Shaping an antibody against a Nostocales transcriptional regulator

The starting design is an antibody Fv, a heavy and a light variable domain, with no reliable predicted seat on its target, a transcriptional regulator from Nostocales. Every structure and outcome here is computed, and nothing is measured.

Target: MAQNIGIEPMHPREFKKIHDTPIYLMHRLSGYPQATITHWLADESSTRYRQPKQHVLNHFGAIHRLLSSI

Starting design: VH: QVQLQQSGPELVRPGVSVKISCKGSGHTFNKFHMHWVRQSHVKSLEWIGVIHPFLGSANYNQRFKGKATMTVDKSSSTAYLELARLTSEDSAIYYCSREGDRTMNGLDYWGQGTTLTVSS VL: DIMLTQSPLSLPVSLGDQASISCRSSQGFPEYFDTTYFEWYLQKPGQSPKLLIYKVSNRVSGVPDRFSGSGSGTDFILKISRVEAEDLGVYYCFQLEFPPLTFGGGTKLEIK

Backbone model:
């Protein structure tokens, strides 16, 4: 059976936790604006919270894989 | 064992540019963000910016855009800060500093500082 | 920009005293972040700054346990339980969550 090799999607909150990164580094690594990242990191019950779209999850998953390989 | 060795003091006239170097040893240069910070009598410590040696990208304090240009030479493990259109207000000690690994995330090693004097 | 305001600007002490240095941030660090990237540095005369405390309260290896950091939101404190001569110098708070990254103005710990 062929092994599926893909990039696991990753929520920015989980990325921040795993890589122990402040927002300025998340901005530098991903290119997303600081304000946008802050909304993704807000508590899910907060009116400030915005759900990341799938391509954002895939993007942070890809950066995670890159950082894990170096 | 980690060392950041900066270039020597500079005495320059207003209006010129200067390029300060910061050579890293004792660590994997490409793994660690490099910061530049200046210290003056008037403003104390000011963050100039950070450069990611692996990605080559830089983030500048807006106050230093147009004044400061950060670059790296990965083959020599050397970071550079170029300062343009110098005035006496740019007289300060300029430090390079390494951002520590992901467990700490502080400026854990600093260069010795490069004193820049811009004389009238 | 986040402004970090330190007090006092100068803190004269006798050796063996307890010292407290305050740093107030112009913006709060959100409680829903797991980690607060707030730090303390000591600059001894003629030297580069040295990192003492990272993530509010964690001592760098080799920093004596008489140093302790605490705080949340907008208010952060560095305490030194028994000041020794090697502790003299200028202390800076620093935040590295939000660009531009910013230092406090400094607190000089000096002998009375």
């Amino acid at each position: 059976m062929a092994q599926n090799i893909g990039i696991e999607p990753m929520h920015p909150r989980e990325f921040k936790k795993i890589h122990d990164t402040p927002i300025y580094l998340m901005h530098r690594l991903s290119g997303y604006p600081q304000a946008t990242i802050t909304h993704w990191l807000a508590d899910e019950s907060s009116t400030r919270y915005r759900q990341p779209k799938q391509h954002v999850l895939n993007h942070f998953g890809a950066i995670h894989r890159l950082l894990s390989s170096i | 064992q980690v060392q950041l060795q900066q270039s020597g003091p500079e005495l320059v006239r207003p209006g010129v540019s200067v390029k300060i170097s910061c050579k890293g040893s004792g660590h994997t240069f490409n793994k660690f963000h490099m910061h530049w910070v200046r210290q003056s009598h008037v403003k104390s410590l000011e963050w100039i910016g950070v450069i990611h040696p692996f990605l080559g990208s830089a983030n500048y304090n807006q106050r230093f855009k147009g004044k400061a240009t950060m670059t790296v030479d990965k083959s020599s493990s050397t970071a550079y800060l170029e300062l343009a259109r110098l005035t006496s207000e740019d007289s300060a000690i300029y430090y390079c500093s390494r951002e520590g690994d992901r467990t700490m995330n502080g400026l854990d090693y600093w260069g010795q500082g490069t004193t820049l004097t811009v004389s009238s | 920009d986040i402004m970090l305001t330190q007090s006092p600007l100068s803190l004269p002490v006798s050796l063996g005293d307890q010292a407290s240095i305050s740093c107030r941030s112009s913006q709060g660090f959100p409680e829903y972040f797991d980690t607060t990237y707030f730090e303390w540095y000591l600059q001894k005369p003629g030297q580069s700054p040295k990192l003492l405390i990272y993530k509010v309260s964690n001592r760098v290896s080799g920093v004596p346990d008489r140093f302790s950091g605490s705080g949340s939101g907008t208010d952060f404190i560095l305490k030194i339980s028994r000041v020794e001569a090697e502790d003299l110098g200028v202390y800076y708070c620093f935040q590295l969550e939000f660009p531009p990254l910013t230092f406090g103005g400094g607190t000089k710990l000096e002998i009375k």

Numbering runs sequentially along each chain. Antibody residues are marked heavy or light; all others are the target's. The best design so far is the baseline.

Q: With no established contacts to start from, what do heavy p.Lys31Leu, heavy p.Asp101Tyr and light p.Tyr32Ser do?

A: The modelled interface improves greatly, and this becomes the baseline. Heavy Tyr101 rests on Leu67, while light Ser32 hydrogen-bonds to Arg13 and the Leu41 backbone and touches Asp43. Heavy Leu31 finds no stable partner. The credit cannot be divided.

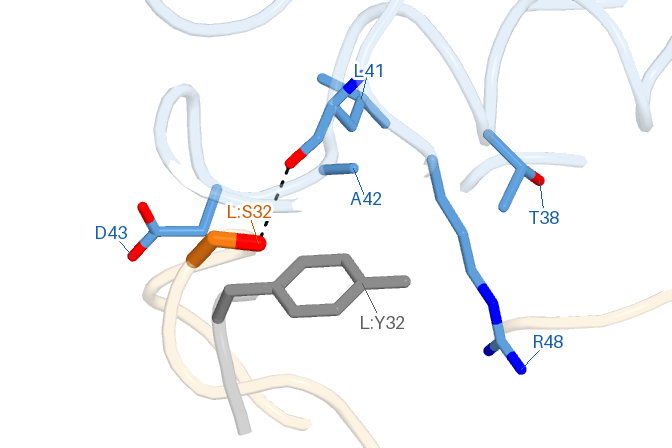
Light p.Tyr32Ser near Leu41 and Asp43, with the old side chain gray, the new orange and target residues blue. Each close-up shows one of several predicted models, with close polar atoms joined by dashes; the text goes by what most predictions agree on, which may be fewer bonds.

Q: Heavy Tyr101 touches Leu67, heavy Arg102 bonds to its backbone, and light Leu101 meets Tyr24. What about heavy p.Tyr101Asn, heavy p.Arg102Asp and light p.Leu101Ile?

A: This variant is predicted to bind far worse, with no dependable pose. Shorter polar residues may suit Leu67 poorly, though no edit is isolated.

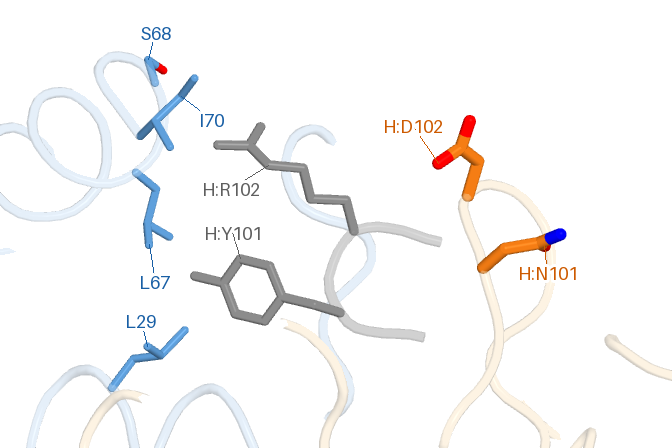
Heavy p.Arg102Asp and p.Tyr101Asn near Leu67 and Ile70, overlaid on the earlier pose.

Q: Light Leu96, in CDR-L3, grazes Pro22 and Tyr24. How does light p.Leu96Tyr fare?

A: The modelled interface deteriorates sharply. Tyrosine packs against both, but heavy Val50 leaves Tyr24 and heavy Met104 loses its bond to Asp20. The larger ring probably displaces its neighbours.

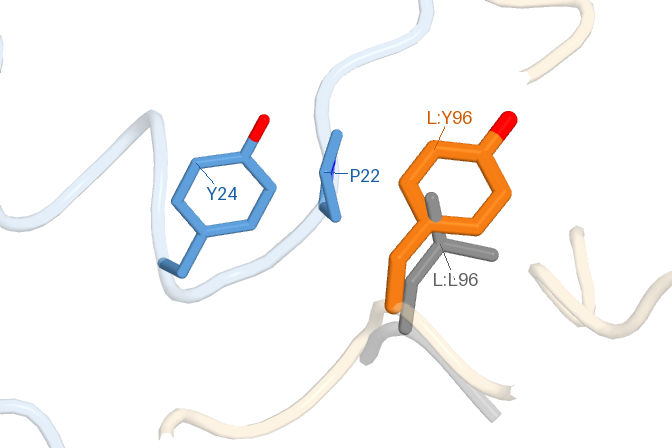
Light p.Leu96Tyr beside Pro22 and Tyr24.

Q: Heavy Glu99 bonds to Tyr24, heavy Arg102 to the Leu67 backbone, and light Phe33 lies against Lys16, Ile23 and Leu41. What follows heavy p.Glu99Arg, heavy p.Arg102Gly and light p.Phe33Leu?

A: They are expected to hurt badly, and the pose becomes uncertain. Three contact sites change together, obscuring the cause.

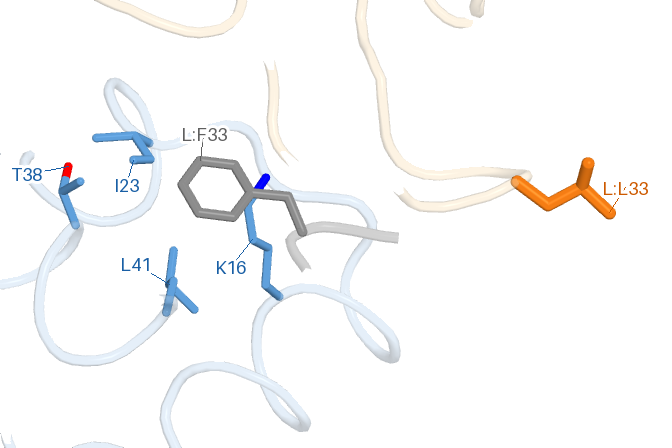
Light p.Phe33Leu near Lys16, Ile23 and Leu41, overlaid on the earlier pose.

Q: Light Glu97 salt-bridges Lys16 and contacts Pro22 and the Ile23 backbone; light Leu101 touches Tyr24. What of light p.Glu97Arg with light p.Leu101Arg?

A: The pair is predicted to bind much worse, with no settled placement. Plausibly one arginine repels Lys16 while the other brings charge into a nonpolar contact.

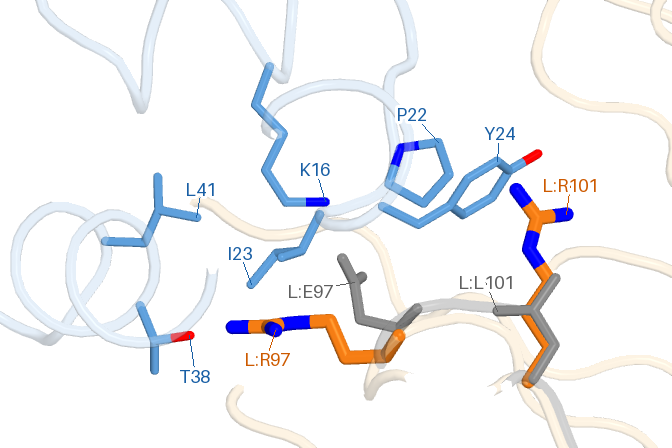
Light p.Glu97Arg and p.Leu101Arg near Lys16 and Tyr24, overlaid on the earlier pose.

Q: What does light p.Phe33Ile do alone, at the CDR-L1 contact with Lys16, Ile23 and Leu41?

A: It is expected to hurt severely, leaving no trustworthy pose. Isoleucine is hydrophobic too, so the ring's reach and flat shape probably matter.

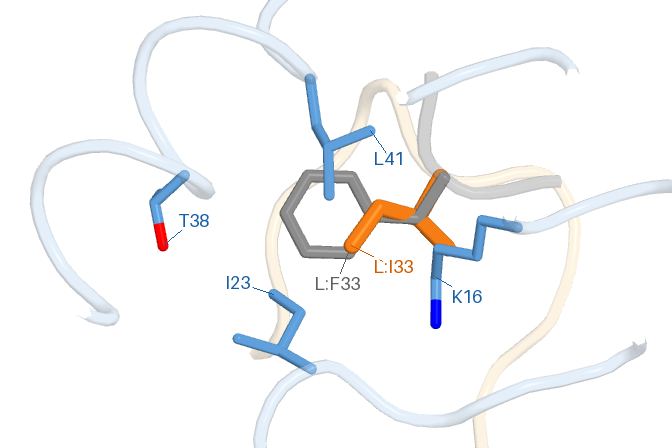
Light p.Phe33Ile near Lys16, Ile23 and Leu41.

Q: How does light p.Phe33Met fare at that same patch, with heavy p.Ser57Tyr where serine brushes Arg28?

A: The modelled interface deteriorates greatly, and the pose is unresolved. Methionine may be a poor substitute for the ring, although the tyrosine could contribute.

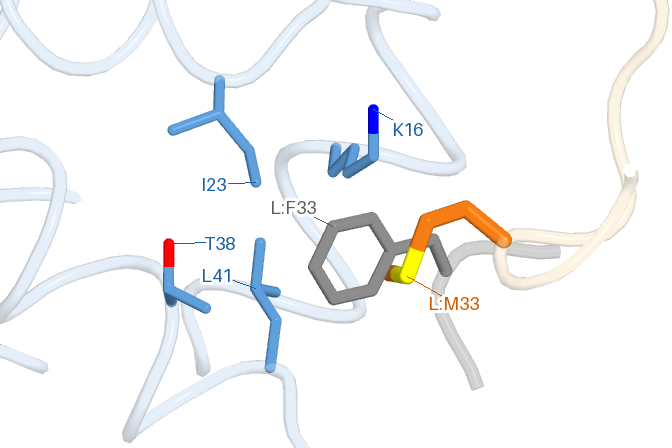
Light p.Phe33Met near Lys16, Ile23 and Leu41.

Q: Heavy Asn59 touches Arg28, heavy Arg102 bonds to Leu67, and light Leu101 meets Tyr24. What comes of heavy p.Asn59Lys, heavy p.Arg102Leu and light p.Leu101Phe?

A: The variant is predicted to bind far worse and has no convincing pose. Positive charge beside Arg28, a missing hydrogen bond and crowding at Tyr24 are all candidates.

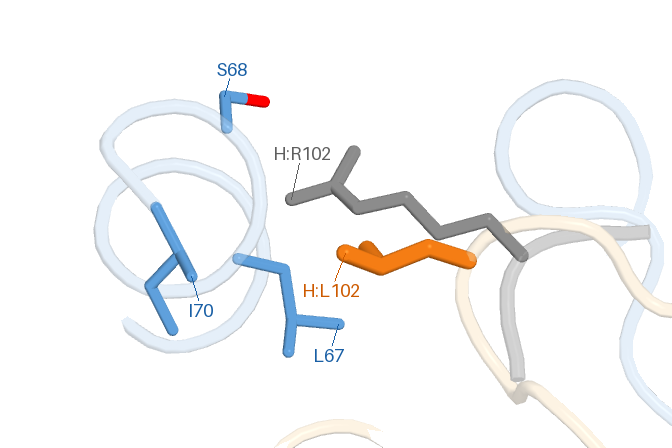
Heavy p.Arg102Leu near Leu67 and Ile70.

Q: Light Pro99, in CDR-L3, sits against Tyr24 and Gln34. What does light p.Pro99Leu bring?

A: It is predicted to bind better and joins the baseline. Leucine keeps both contacts and adds a backbone hydrogen bond to Gln34, perhaps using the amide hydrogen proline lacks. Light Glu97 gains a backbone bond with Tyr24, though heavy Val50 leaves that residue.

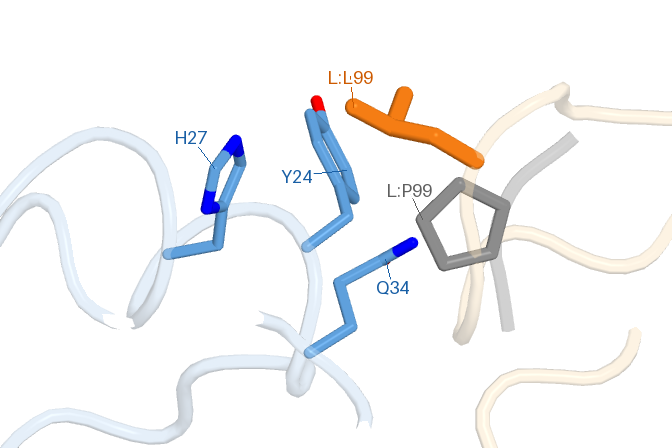
Light p.Pro99Leu beside Tyr24 and Gln34.

Q: Light Phe98 touches Ile23, and light Leu99 holds Tyr24 and Gln34. What about light p.Phe98Val with light p.Leu99Tyr?

A: The modelled interface deteriorates markedly. Valine contacts Ile23 and Gln34; tyrosine keeps Tyr24 and the backbone bond but stops packing on Gln34. Light Ser32 loses both hydrogen bonds and heavy Asn59 leaves Arg28, suggesting the antibody shifts.

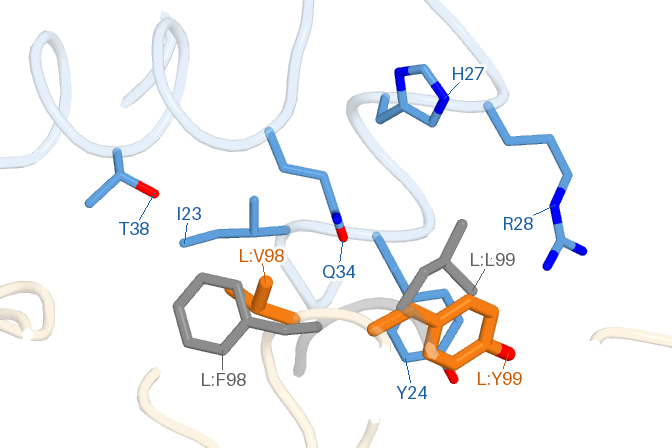
Light p.Leu99Tyr and p.Phe98Val near Ile23, Tyr24 and Gln34.

Q: Heavy Arg102, in CDR-H3, now only skims His19, Asp20 and Leu67. What happens with heavy p.Arg102Gly?

A: The edit is expected to hurt. Glycine makes no lasting contact, and light Ser32 loses Arg13. Even glancing contacts may help, or glycine may loosen the loop.

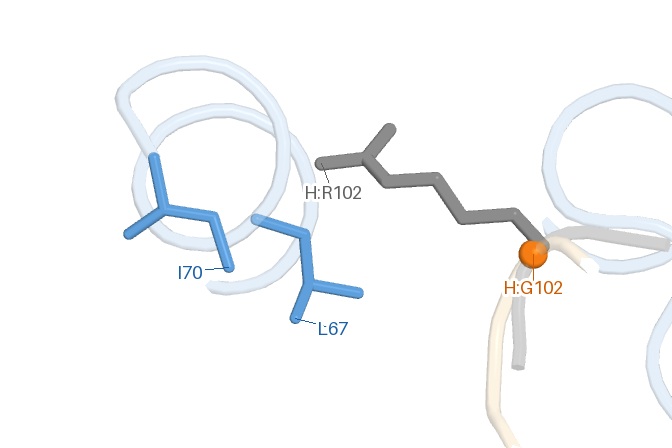
Heavy p.Arg102Gly near Leu67 and Ile70.

Q: Heavy Glu99 bonds to Tyr24, heavy Met104 touches Asp20 and Pro22, and light Tyr37 bonds to Asp20 and Thr21 and covers Pro22. What do heavy p.Glu99Arg, heavy p.Met104Lys and light p.Tyr37His do?

A: Predicted binding is about unchanged, and the baseline stays. Heavy Arg99 and light His37 bond to the Asp20 backbone, while heavy Lys104 disengages. New packing on Ile23, Leu41 and Ile70 may offset the lost contacts of light Ser32.

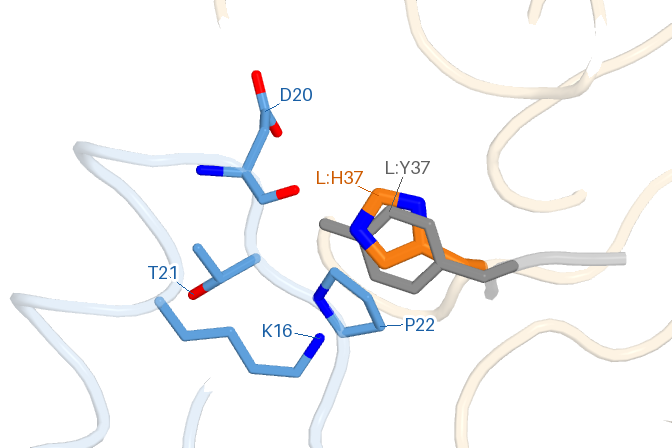
Light p.Tyr37His beside Asp20, Thr21 and Pro22.

Q: Heavy Ser57 now bonds twice to Arg28, and light Ser32 to Arg13 and Leu41. How do heavy p.Ser57Trp and light p.Ser32Tyr fare?

A: They are predicted to bind worse. Tryptophan lies against Arg28, and tyrosine against Leu41 and Ala42, but those hydrogen bonds vanish. Bulk seems a poor exchange for them.

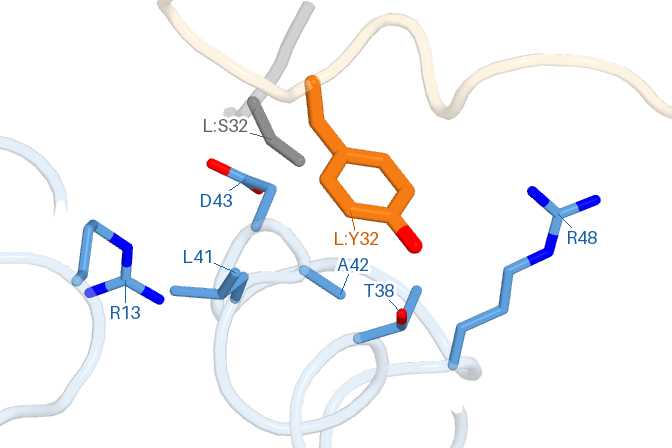
Light p.Ser32Tyr near Arg13, Leu41 and Ala42.

Q: Heavy Ser57 bonds to Arg28, while heavy Met104 and light Tyr37 engage the Asp20 to Pro22 loop. What of heavy p.Ser57Glu, heavy p.Met104Tyr and light p.Tyr37Ile?

A: The modelled interface deteriorates. Glutamate salt-bridges Arg28, but heavy Tyr104 has no steady partner and light Ile37 keeps only Pro22. Lost hydrogen bonds to the loop may outweigh the charge pair.

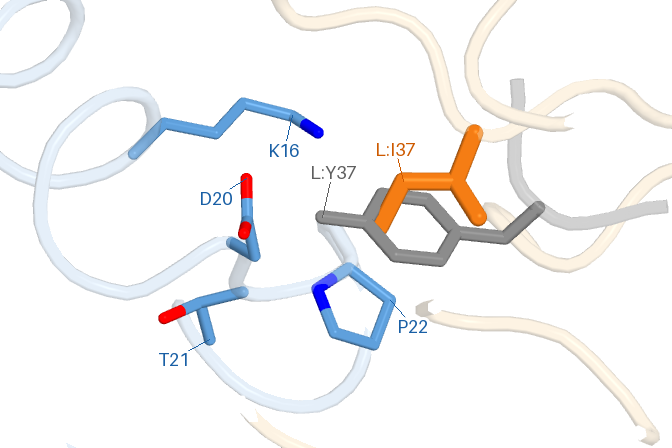
Light p.Tyr37Ile beside Asp20, Thr21 and Pro22.

Q: Heavy Asn59 bonds to Arg28, and light Leu99 packs against Tyr24 and Gln34. What follows heavy p.Asn59Arg with light p.Leu99Asp?

A: These edits are expected to hurt greatly. Arginine touches Arg28 without bonding, and aspartate keeps only the backbone bond to Gln34. Like charges and lost hydrophobic packing are plausible causes.

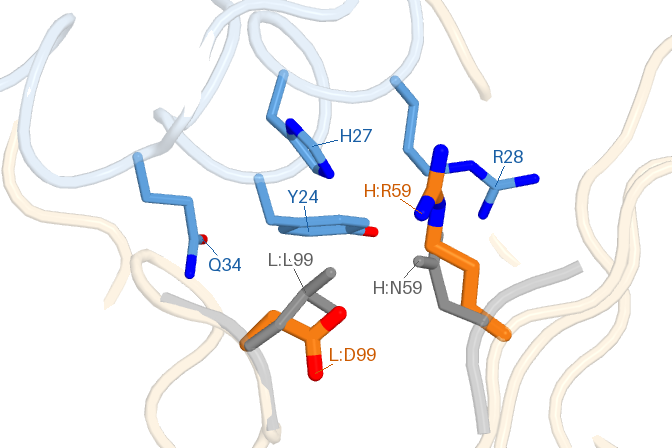
Light p.Leu99Asp and heavy p.Asn59Arg near Tyr24, Arg28 and Gln34.

Q: Heavy His52, in CDR-H2, hardly reaches Arg28, and light Tyr37 engages Asp20, Thr21 and Pro22. What do heavy p.His52Ser and light p.Tyr37His do?

A: The modelled interface improves, and both enter the baseline. Heavy Ser52 bonds to Arg28 as heavy Ser57 gives up one bond there. Light His37 retains Pro22 and the Asp20 backbone. Heavy Leu31, Phe54 and Arg102 gain packing on Ile70, Leu66 and Leu67 respectively. Smaller side chains may allow closer seating, but neither edit is tested alone.

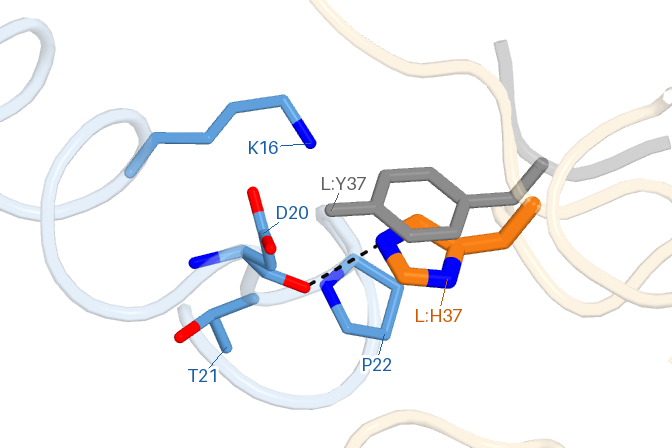
Light p.Tyr37His beside Asp20, Thr21 and Pro22.

Q: Light Glu97 salt-bridges Lys16 and contacts Pro22, Ile23 and Tyr24. What does light p.Glu97Arg do by itself?

A: It is predicted to bind worse. Only its backbone bond with Tyr24 survives, and packing gained elsewhere does not compensate. Putting a positive charge by Lys16 is the likely reason.

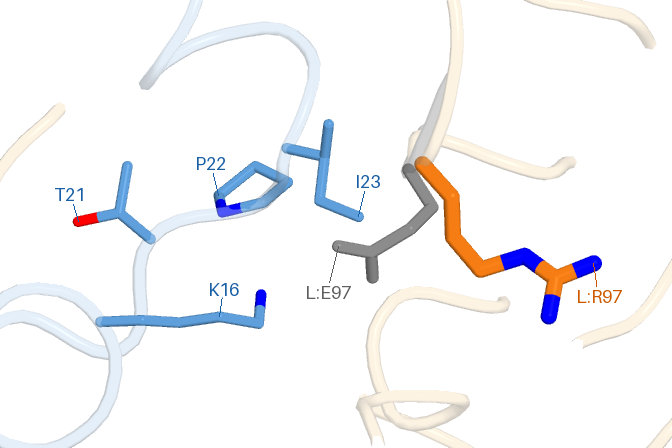
Light p.Glu97Arg near Lys16, Pro22 and Ile23.

The best design carries heavy p.Lys31Leu, p.His52Ser and p.Asp101Tyr with light p.Tyr32Ser, p.Tyr37His and p.Pro99Leu. It has a confident modelled interface and is predicted to bind far better than the start.

Final design: VH: QVQLQQSGPELVRPGVSVKISCKGSGHTFNLFHMHWVRQSHVKSLEWIGVISPFLGSANYNQRFKGKATMTVDKSSSTAYLELARLTSEDSAIYYCSREGYRTMNGLDYWGQGTTLTVSS VL: DIMLTQSPLSLPVSLGDQASISCRSSQGFPESFDTTHFEWYLQKPGQSPKLLIYKVSNRVSGVPDRFSGSGSGTDFILKISRVEAEDLGVYYCFQLEFLPLTFGGGTKLEIK

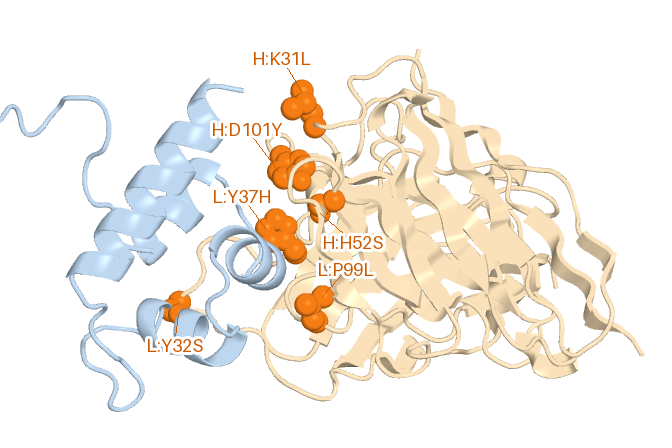
The final complex, target pale blue and binder pale orange, with side chains that differ from the start as orange spheres.

What does this target want? The predictions favor an aromatic ring at light 33 against Lys16, Ile23 and Leu41, and an acid at light 97 facing Lys16. Around Tyr24 they favor leucines at light 96, 99 and 101, while heavy His35 and Glu99 supply hydrogen bonds, though the glutamate appears replaceable. Arg28 suits small polar residues at heavy 52, 57 and 59. The Asp20 loop suits a hydrogen-bond donor at light 37, alongside the salt bridge from light Lys55. Heavy Leu31, Phe54 and Arg102 cover Leu66, Leu67 and Ile70.

The predictions argue against extra bulk around Tyr24, positive charge facing Lys16 or Arg28, and removing the light Phe33 ring or the heavy Arg102 side chain. Those lessons are firmest where a single edit isolates them.